Nanobody design against a bacterial cold-shock domain protein

The nanobody covers a face of the target where beta strands expose a patch of aromatic side chains, bordered by lysine-bearing loops and a short helix carrying an arginine. The target is a bacterial protein containing a cold-shock domain (CSD). All structures here are computer models of the two proteins together, and every binding outcome is a prediction drawn from them, not a measurement.

Target sequence: MVAGRVKWFSDVKGFGFIIVDGEPEDVFVHFRVIEMAGRKTLVNDQKVELEYERTEKGPFATKVIPLNKEE

Starting nanobody sequence: QVQLQESGGGLVQAGGSLRLSCAASGNISSSAYMGWYRQAPGKEREFVAGIVDHITFYADSVKGRFTISRDNAKNTVYLQMNSLKPEDTAVYYCAAFDFSGTKDYWGQGTQVTVSS

The two are predicted to dock like this:
Amino acid sequence: MVAGRVKWFSDVKGFGFIIVDGEPEDVFVHFRVIEMAGRKTLVNDQKVELEYERTEKGPFATKVIPLNKEE
Amino acid sequence: QVQLQESGGGLVQAGGSLRLSCAASGNISSSAYMGWYRQAPGKEREFVAGIVDHITFYADSVKGRFTISRDNAKNTVYLQMNSLKPEDTAVYYCAAFDFSGTKDYWGQGTQVTVSS
Repeated sequence: MVAGRVKWFSDVKGFGFIIVDGEPEDVFVHFRVIEMAGRKTLVNDQKVELEYERTEKGPFATKVIPLNKEE
Repeated sequence: QVQLQESGGGLVQAGGSLRLSCAASGNISSSAYMGWYRQAPGKEREFVAGIVDHITFYADSVKGRFTISRDNAKNTVYLQMNSLKPEDTAVYYCAAFDFSGTKDYWGQGTQVTVSS
């Protein structure tokens, strides 16, 4: 897993993007891959740990673990 | 410019099946994120199913009962809905988003009503 930071996430759309150091493209994150209890959502600038795969369409998160909003 | 047209909604008995279709016209990438959302009266619009490339996503409430698929040759996305329940009653919207998430395209919606 690598560290990342949420660029933005939309509850309405159900997806967003994560910035990963060393990755020039924003990483797509769908709420279904977010590992958390309750409503699966992220907030801007939230720290996360993630696994992602690079596809021809860009990097896609396969697992996202939110870190505490404050740690 | 992209236009989305839903079809296949209607009235169905609980336990029944419906197949929704969403035909996209205009310049939309086959790699765009496309999905189905629904809104029951007095409730917020909620995610149902989505597809990007060959990767599919489902809300927990429909997993195992609904199947999303895409026909890139027809530029059409389908939602096969099986084992329908009264709580599935809603207006179902097709949506398409570019990969950056900055352009939103929504259909007009199709009513699905599941009677007990």

Numbering is sequential along each chain rather than by an antibody scheme. All mutations are in the binder, mostly in its recognition loops, CDR1 to CDR3. Each step is built on and compared with the reference, the best design so far.

Step 1. What happens with Y33S in CDR1 and G101S in CDR3?

Result: The predicted effect is negative. In the reference, binder Tyr33 lies against the target's Phe15, Phe28 and His30 and hydrogen-bonds to His30, while binder Gly101 only grazes the target. The variant has no reliable modeled pose. Serine is probably too short to replace the ring, though the mutations are not tested separately.

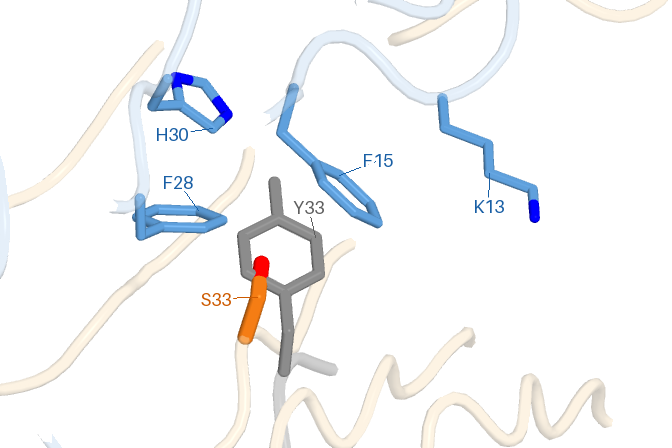
Y33S near target Phe15, Phe28 and His30, with the old side chain gray, the new one orange and target residues blue. Only one of the repeated predictions is pictured each time, with dashes for its possible hydrogen bonds; a bond that most other predictions lack is treated as absent in the text.

Step 2. How does the binder fare with Y33D in CDR1 and F57L in CDR2?

Result: It is a poorer predicted binder, and its position on the target is uncertain. Aspartate would bring a charge to the aromatic patch that binder Tyr33 covers. Leucine removes the flat ring that binder Phe57 sets against target His30 and Arg32. Either could be responsible.

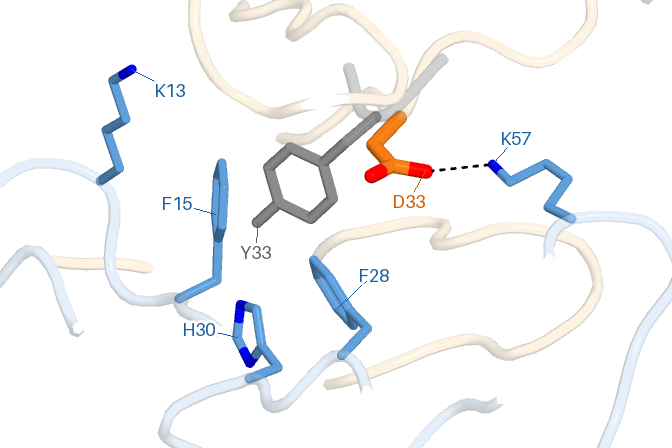
Y33D beside target Phe15, Phe28 and His30.

Step 3. What follows from F97D and F99W, both in CDR3?

Result: The predicted effect is negative. Binder Phe97 normally contacts target Lys13 and Phe15, and binder Phe99 meets target Phe28, Lys57 and Phe60. No dependable pose emerges for the variant. Aspartate may suit the nonpolar contact poorly, or tryptophan may be too bulky.

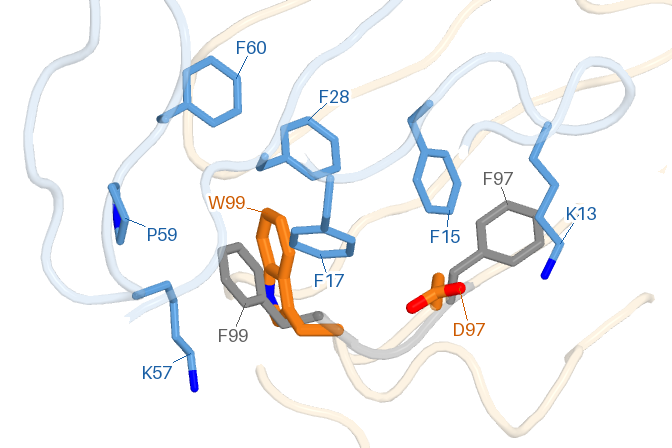
F97D and F99W with target Lys13, Phe15, Phe28, Lys57 and Phe60.

Step 4. What do V52W in CDR2 and F99E in CDR3 do?

Result: The variant is a better predicted binder and becomes the reference. Binder Val52 touched only target Phe60, whereas Trp52 also reaches Phe28 and Gly58. Binder Glu99 gives up the old phenylalanine's contacts and just brushes target Phe17, so the large indole plausibly takes over that part of the aromatic patch. Elsewhere, binder Asp53 gains a hydrogen bond to target Thr55, and binder Asp104 loses its salt bridge to target Lys13.

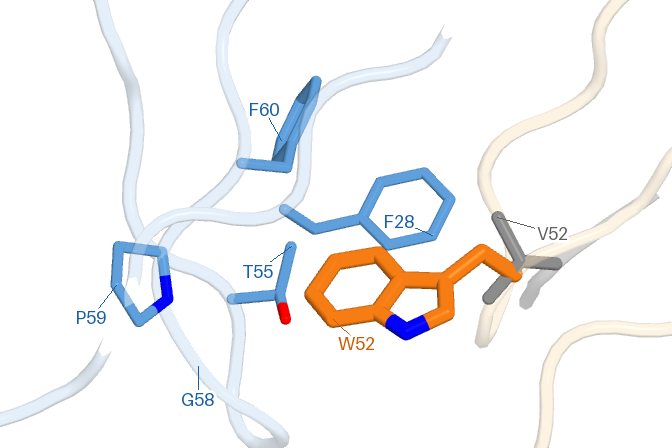
V52W near target Phe28, Gly58 and Phe60.

Step 5. How do W52L and F57S, both in CDR2, change the prediction?

Result: The effect is strongly negative, and the model cannot place the binder with confidence. Binder Trp52 and Phe57 both rest on target Phe28, with the former extending to Phe60 and the latter to His30 and Arg32. Shrinking both likely leaves much of this surface uncovered.

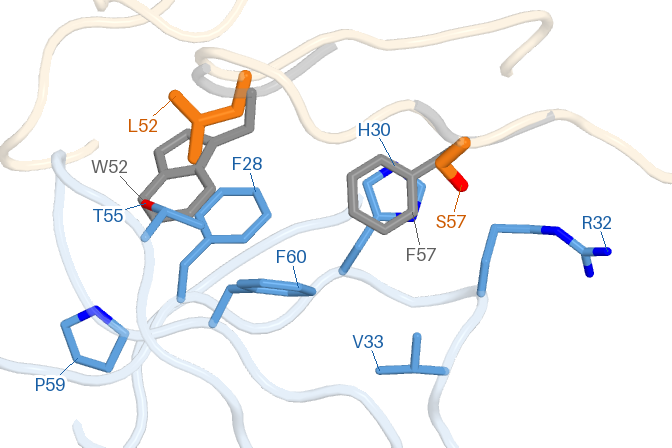
W52L and F57S, overlaid on the reference pose, with target Phe28, His30, Arg32 and Phe60.

Step 6. What comes of Y33A in CDR1, I55F and Y58R in CDR2, and T102N in CDR3?

Result: This is a far poorer predicted binder, with no trustworthy pose. Alanine removes the ring and hydroxyl of binder Tyr33, a likely cost. But the mutations also alter binder Ile55, which contacts target Phe60, Tyr58, whose backbone bonds to target Arg32, and the peripheral Thr102, so no single cause stands out.

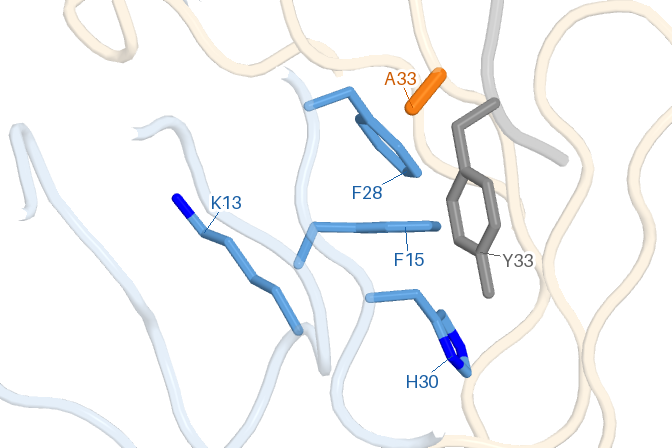
Y33A next to target Phe15, Phe28 and His30.

Step 7. What is the effect of H54T and F57Y in CDR2?

Result: The predicted effect is positive, and both are carried forward. Binder Tyr57 keeps the phenylalanine's contacts with target Phe28, His30 and Arg32, adding a hydroxyl that may suit this partly polar site. Binder Thr54 drops the histidine's contact with target Thr55, while the backbone of binder Ser31 gains a hydrogen bond to target Lys57. The contacts do not show which mutation matters more.

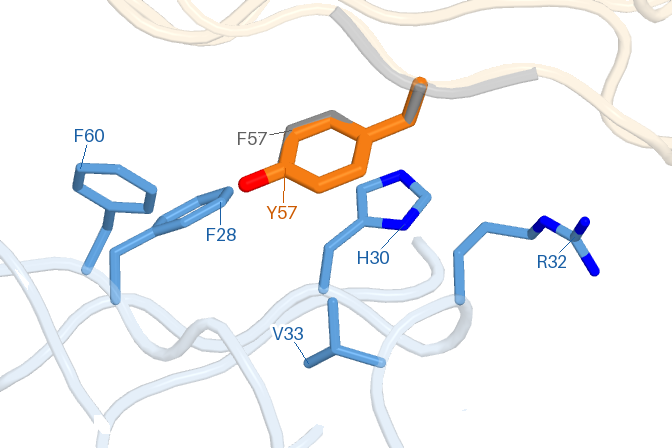
F57Y with target Phe28, His30 and Arg32.

Step 8. Where do I55V in CDR2 and G101T in CDR3 lead?

Result: The predicted effect is neutral, so the reference stays. Binder Val55 still touches target Phe60 but, unlike isoleucine, misses Thr55. Binder Thr101 lacks the glycine's backbone hydrogen bond to target Lys13. New packing of binder Trp52 on target Pro59 and binder Glu99 on target Phe17 may offset these losses.

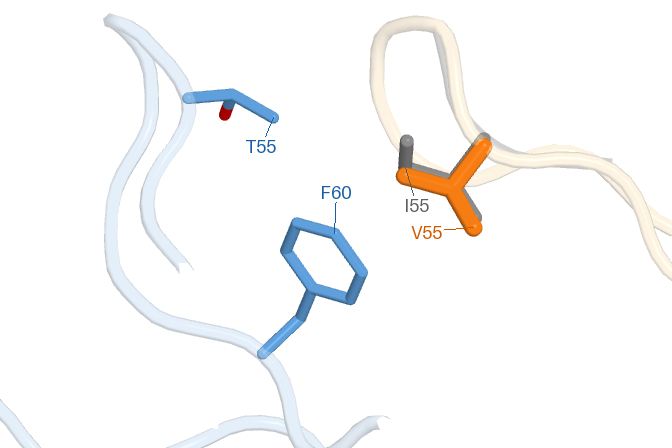
I55V near target Thr55 and Phe60.

Step 9. What if I55V and G101T are joined by D53A in CDR2 and F97H in CDR3?

Result: The combination is a better predicted binder, and all four enter the reference. Binder Ala53 loses the aspartate's hydrogen bond to target Thr55 but stays against Lys57, which now hydrogen-bonds to binder Ser30 instead of Ser31. Binder His97 keeps a ring on target Phe15 and trades contact with Lys13 for Trp8. Since I55V and G101T were neutral together, the gain probably involves D53A, F97H or both.

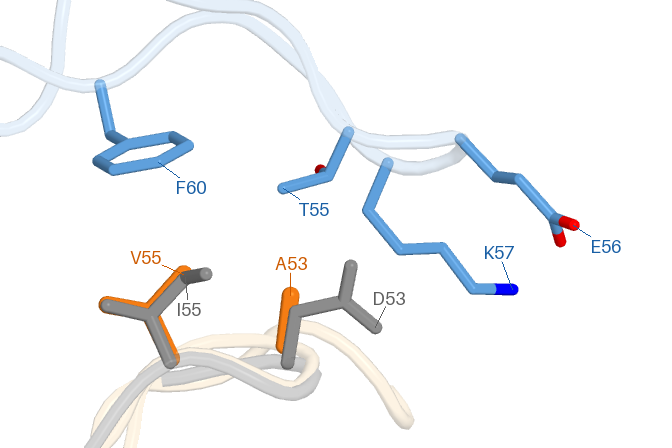
D53A and I55V with target Thr55, Lys57 and Phe60.

Step 10. How does the design respond to V55L and Y57T in CDR2?

Result: The predicted effect is strongly negative, and no convincing pose is found. Threonine cannot span target Phe28, His30 and Arg32 as binder Tyr57 does, which may explain the drop. Leucine could also fit less well than binder Val55 against target Phe60.

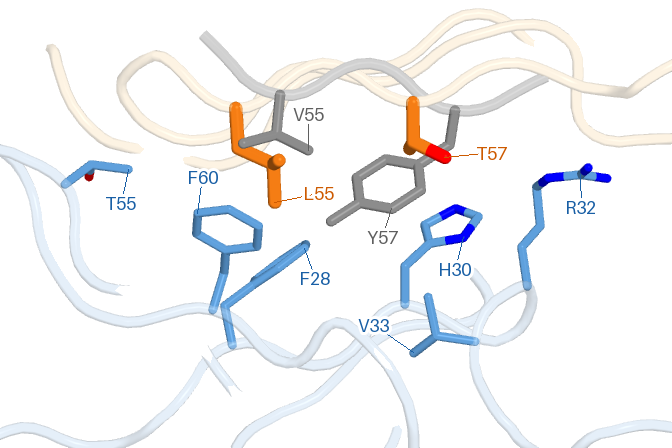
Y57T and V55L beside target Phe28, His30, Arg32 and Phe60.

Step 11. What do S100K and K103G in CDR3 bring?

Result: The variant is a better predicted binder and replaces the reference. Neither position holds a steady contact with the target before or after. Binder Glu99 moves near the like-charged target Asp26, and binder Asp104 stops packing against target Lys13. These contacts do not explain the gain, which might come from a change in loop shape.

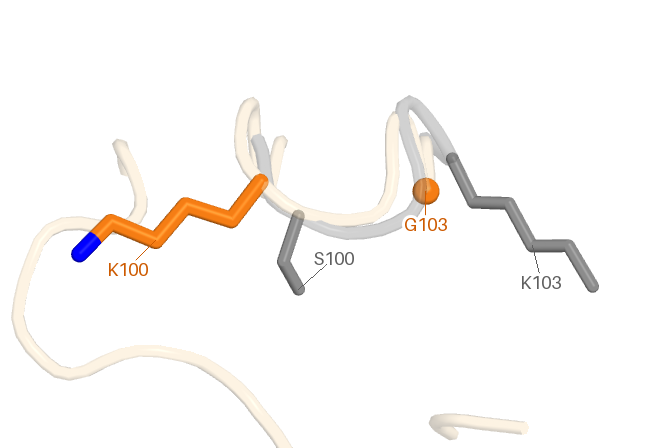
S100K and K103G, with no target residue near enough to draw.

Step 12. What happens with Y57E in CDR2 and Y105W in CDR3?

Result: It is a much poorer predicted binder. Binder Glu57 forms a salt bridge with target Arg32 but no longer covers Phe28, and binder Tyr33 loses both its packing and its hydrogen bond with target His30. Binder Trp105 keeps the backbone bond to target Lys13. Even with another new salt bridge, from binder Glu99 to target Lys7, charge pairing seems not to replace the lost aromatic contacts.

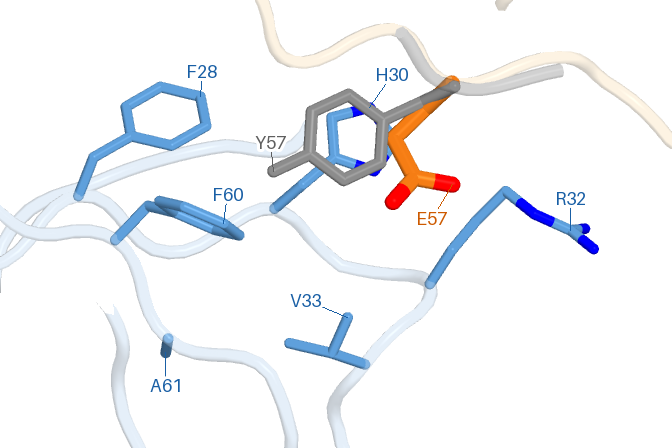
Y57E near target Phe28, His30 and Arg32.

Step 13. How do I28L and M34L in CDR1 turn out?

Result: Predicted binding is essentially unchanged, and neither is kept. Both swap one nonpolar side chain for another at positions with no lasting target contact. Binder Glu99 picks up a contact with target Trp8, to no evident benefit.

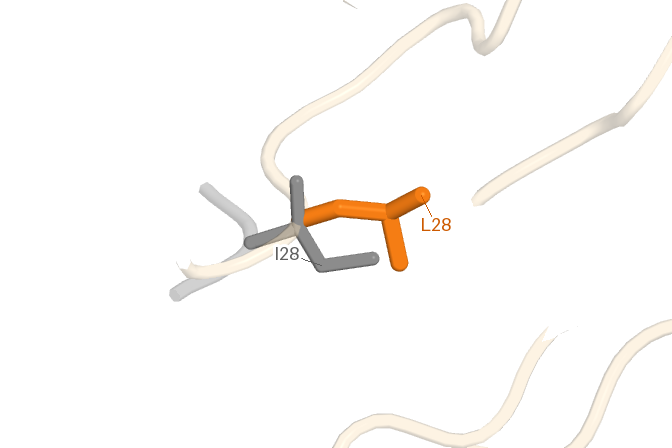
I28L, with no target residue close enough to show.

Step 14. What follows from V55M in CDR2 with A95W, A96D and E99W in CDR3?

Result: The predicted effect is strongly negative, leaving the pose uncertain. In the reference, binder Ala95 and the backbone of Ala96 meet target Lys13, binder Val55 touches target Phe60, and binder Glu99 lies on target Phe17. Every replacement is larger, so crowding is plausible, but its source cannot be singled out.

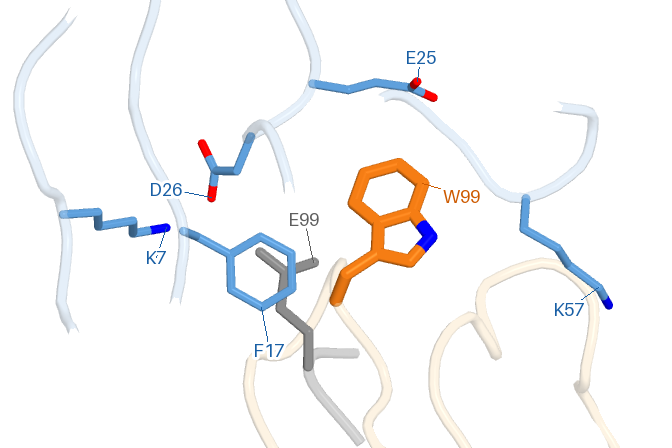
E99W with target Lys7, Phe17 and Asp26.

Step 15. What is the effect of H97M and D104E in CDR3?

Result: The variant is a far poorer predicted binder. Binder Met97 still contacts target Trp8 and Phe15, and binder Glu104 retains the salt bridge that Asp104 has by now regained with target Lys13. However, binder Tyr105 loses its backbone bond to that lysine, and binder Trp106 leaves target Val12. The more flexible side chains may shift the loop's base, though the contacts only partly explain so large a drop.

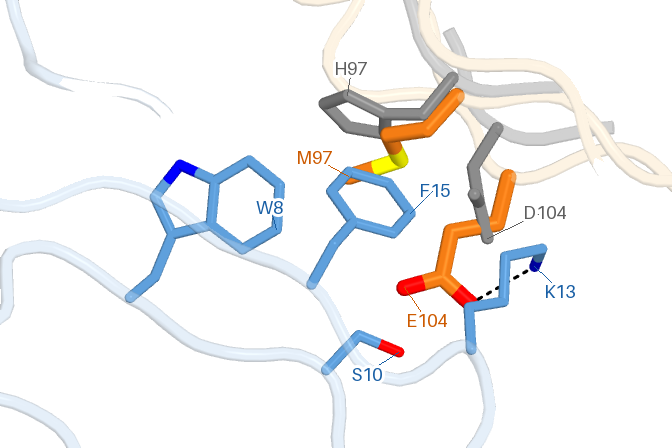
H97M and D104E near target Trp8, Lys13 and Phe15.

Step 16. What do I28L in CDR1 and T102K in CDR3 do together?

Result: The predicted effect is positive, and this becomes the reference. Binder Leu28 stays clear of the target. Binder Lys102, replacing a threonine with no steady contact, approaches target Lys7, a normally unfavorable pairing. Meanwhile binder Glu99 packs against and hydrogen-bonds to target Trp8. Because I28L was part of a neutral step, T102K is the likelier contributor, perhaps by repositioning the loop.

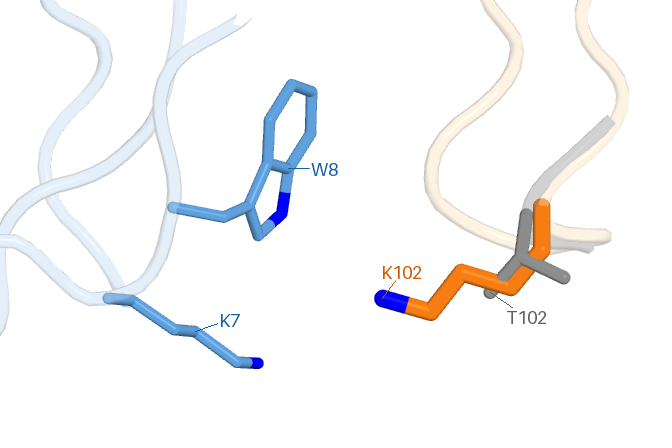
T102K beside target Lys7 and Trp8.

Step 17. How does the binder fare with Y33I in CDR1 and Y58L in CDR2?

Result: It is a much poorer predicted binder. Binder Ile33 keeps contact with target Phe15 and Phe28 but loses the tyrosine's packing and hydrogen bond with His30, and binder Ser31 leaves target Lys57. Binder Leu58 preserves the backbone bond to target Arg32. This points toward position 33, where a merely hydrophobic side chain appears insufficient.

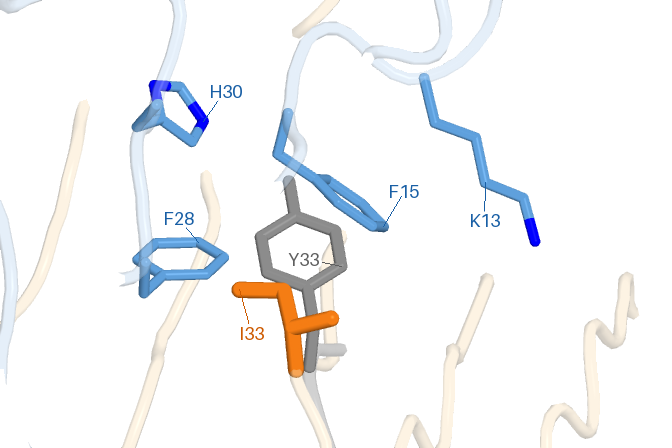
Y33I with target Phe15, Phe28 and His30.

Step 18. What comes of T54D and Y57F in CDR2?

Result: The predicted effect is negative. Binder Phe57 meets target Phe28, His30 and Arg32 just as tyrosine does, and binder Asp54 loses only a faint contact with target Thr55. Yet packing is lost between binder Tyr33 and target His30, binder Phe47 and target Arg32, and binder Trp52 and target Lys57. The tyrosine hydroxyl may help seat the interface, but position 54 changes here too, as it did in step 7.

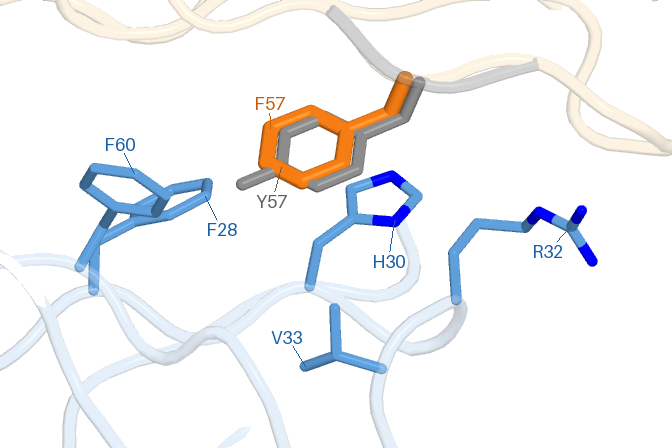
Y57F near target Phe28, His30 and Arg32.

The best design overall comes from step 16. It is a far better predicted binder than the start, with a confidently modeled interface, and carries I28L, V52W, D53A, H54T, I55V, F57Y, F97H, F99E, S100K, G101T, T102K and K103G.

Final sequence: QVQLQESGGGLVQAGGSLRLSCAASGNLSSSAYMGWYRQAPGKEREFVAGIWATVTYYADSVKGRFTISRDNAKNTVYLQMNSLKPEDTAVYYCAAHDEKTKGDYWGQGTQVTVSS

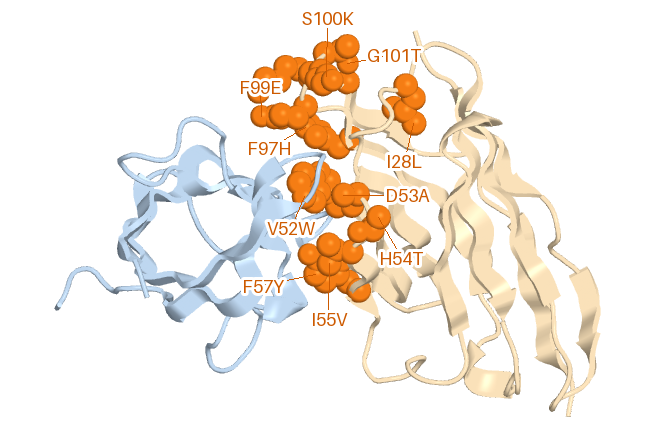
The whole final complex, with the target pale blue, the binder pale orange and side chains that differ from the start as orange spheres.

For this target, the predictions favor aromatic rings laid across its aromatic face. Binder Tyr33 covers target Phe15 and Phe28 and hydrogen-bonds to His30. Binder Trp52 spans target Phe28 and the stretch from Lys57 to Phe60, binder Tyr57 links target Phe28 to His30 and Arg32, and binder His97 rests on target Trp8 and Phe15. Beside these rings, the favored design has small side chains at binder positions 53, 55, 95 and 96, and a glutamate at 99 that bonds to target Trp8.

Polar contacts hold the modeled rim. Target Arg32 pairs with binder Asp60 and the backbone of Tyr58, with framework Phe47 alongside. Target Lys13 pairs with binder Asp104 and also meets Tyr37, Trp106 and the backbones of Ala96 and Tyr105.

The predictions argue against nonaromatic residues at binder positions 33 and 57, even one that gains a salt bridge. They also disfavor the variants with leucine at 52, aspartate or methionine at 97, tryptophan at 99, or leucine, methionine or phenylalanine at 55. Every step changes several residues, so these preferences are inferences, and they are firmest where the same pattern recurs.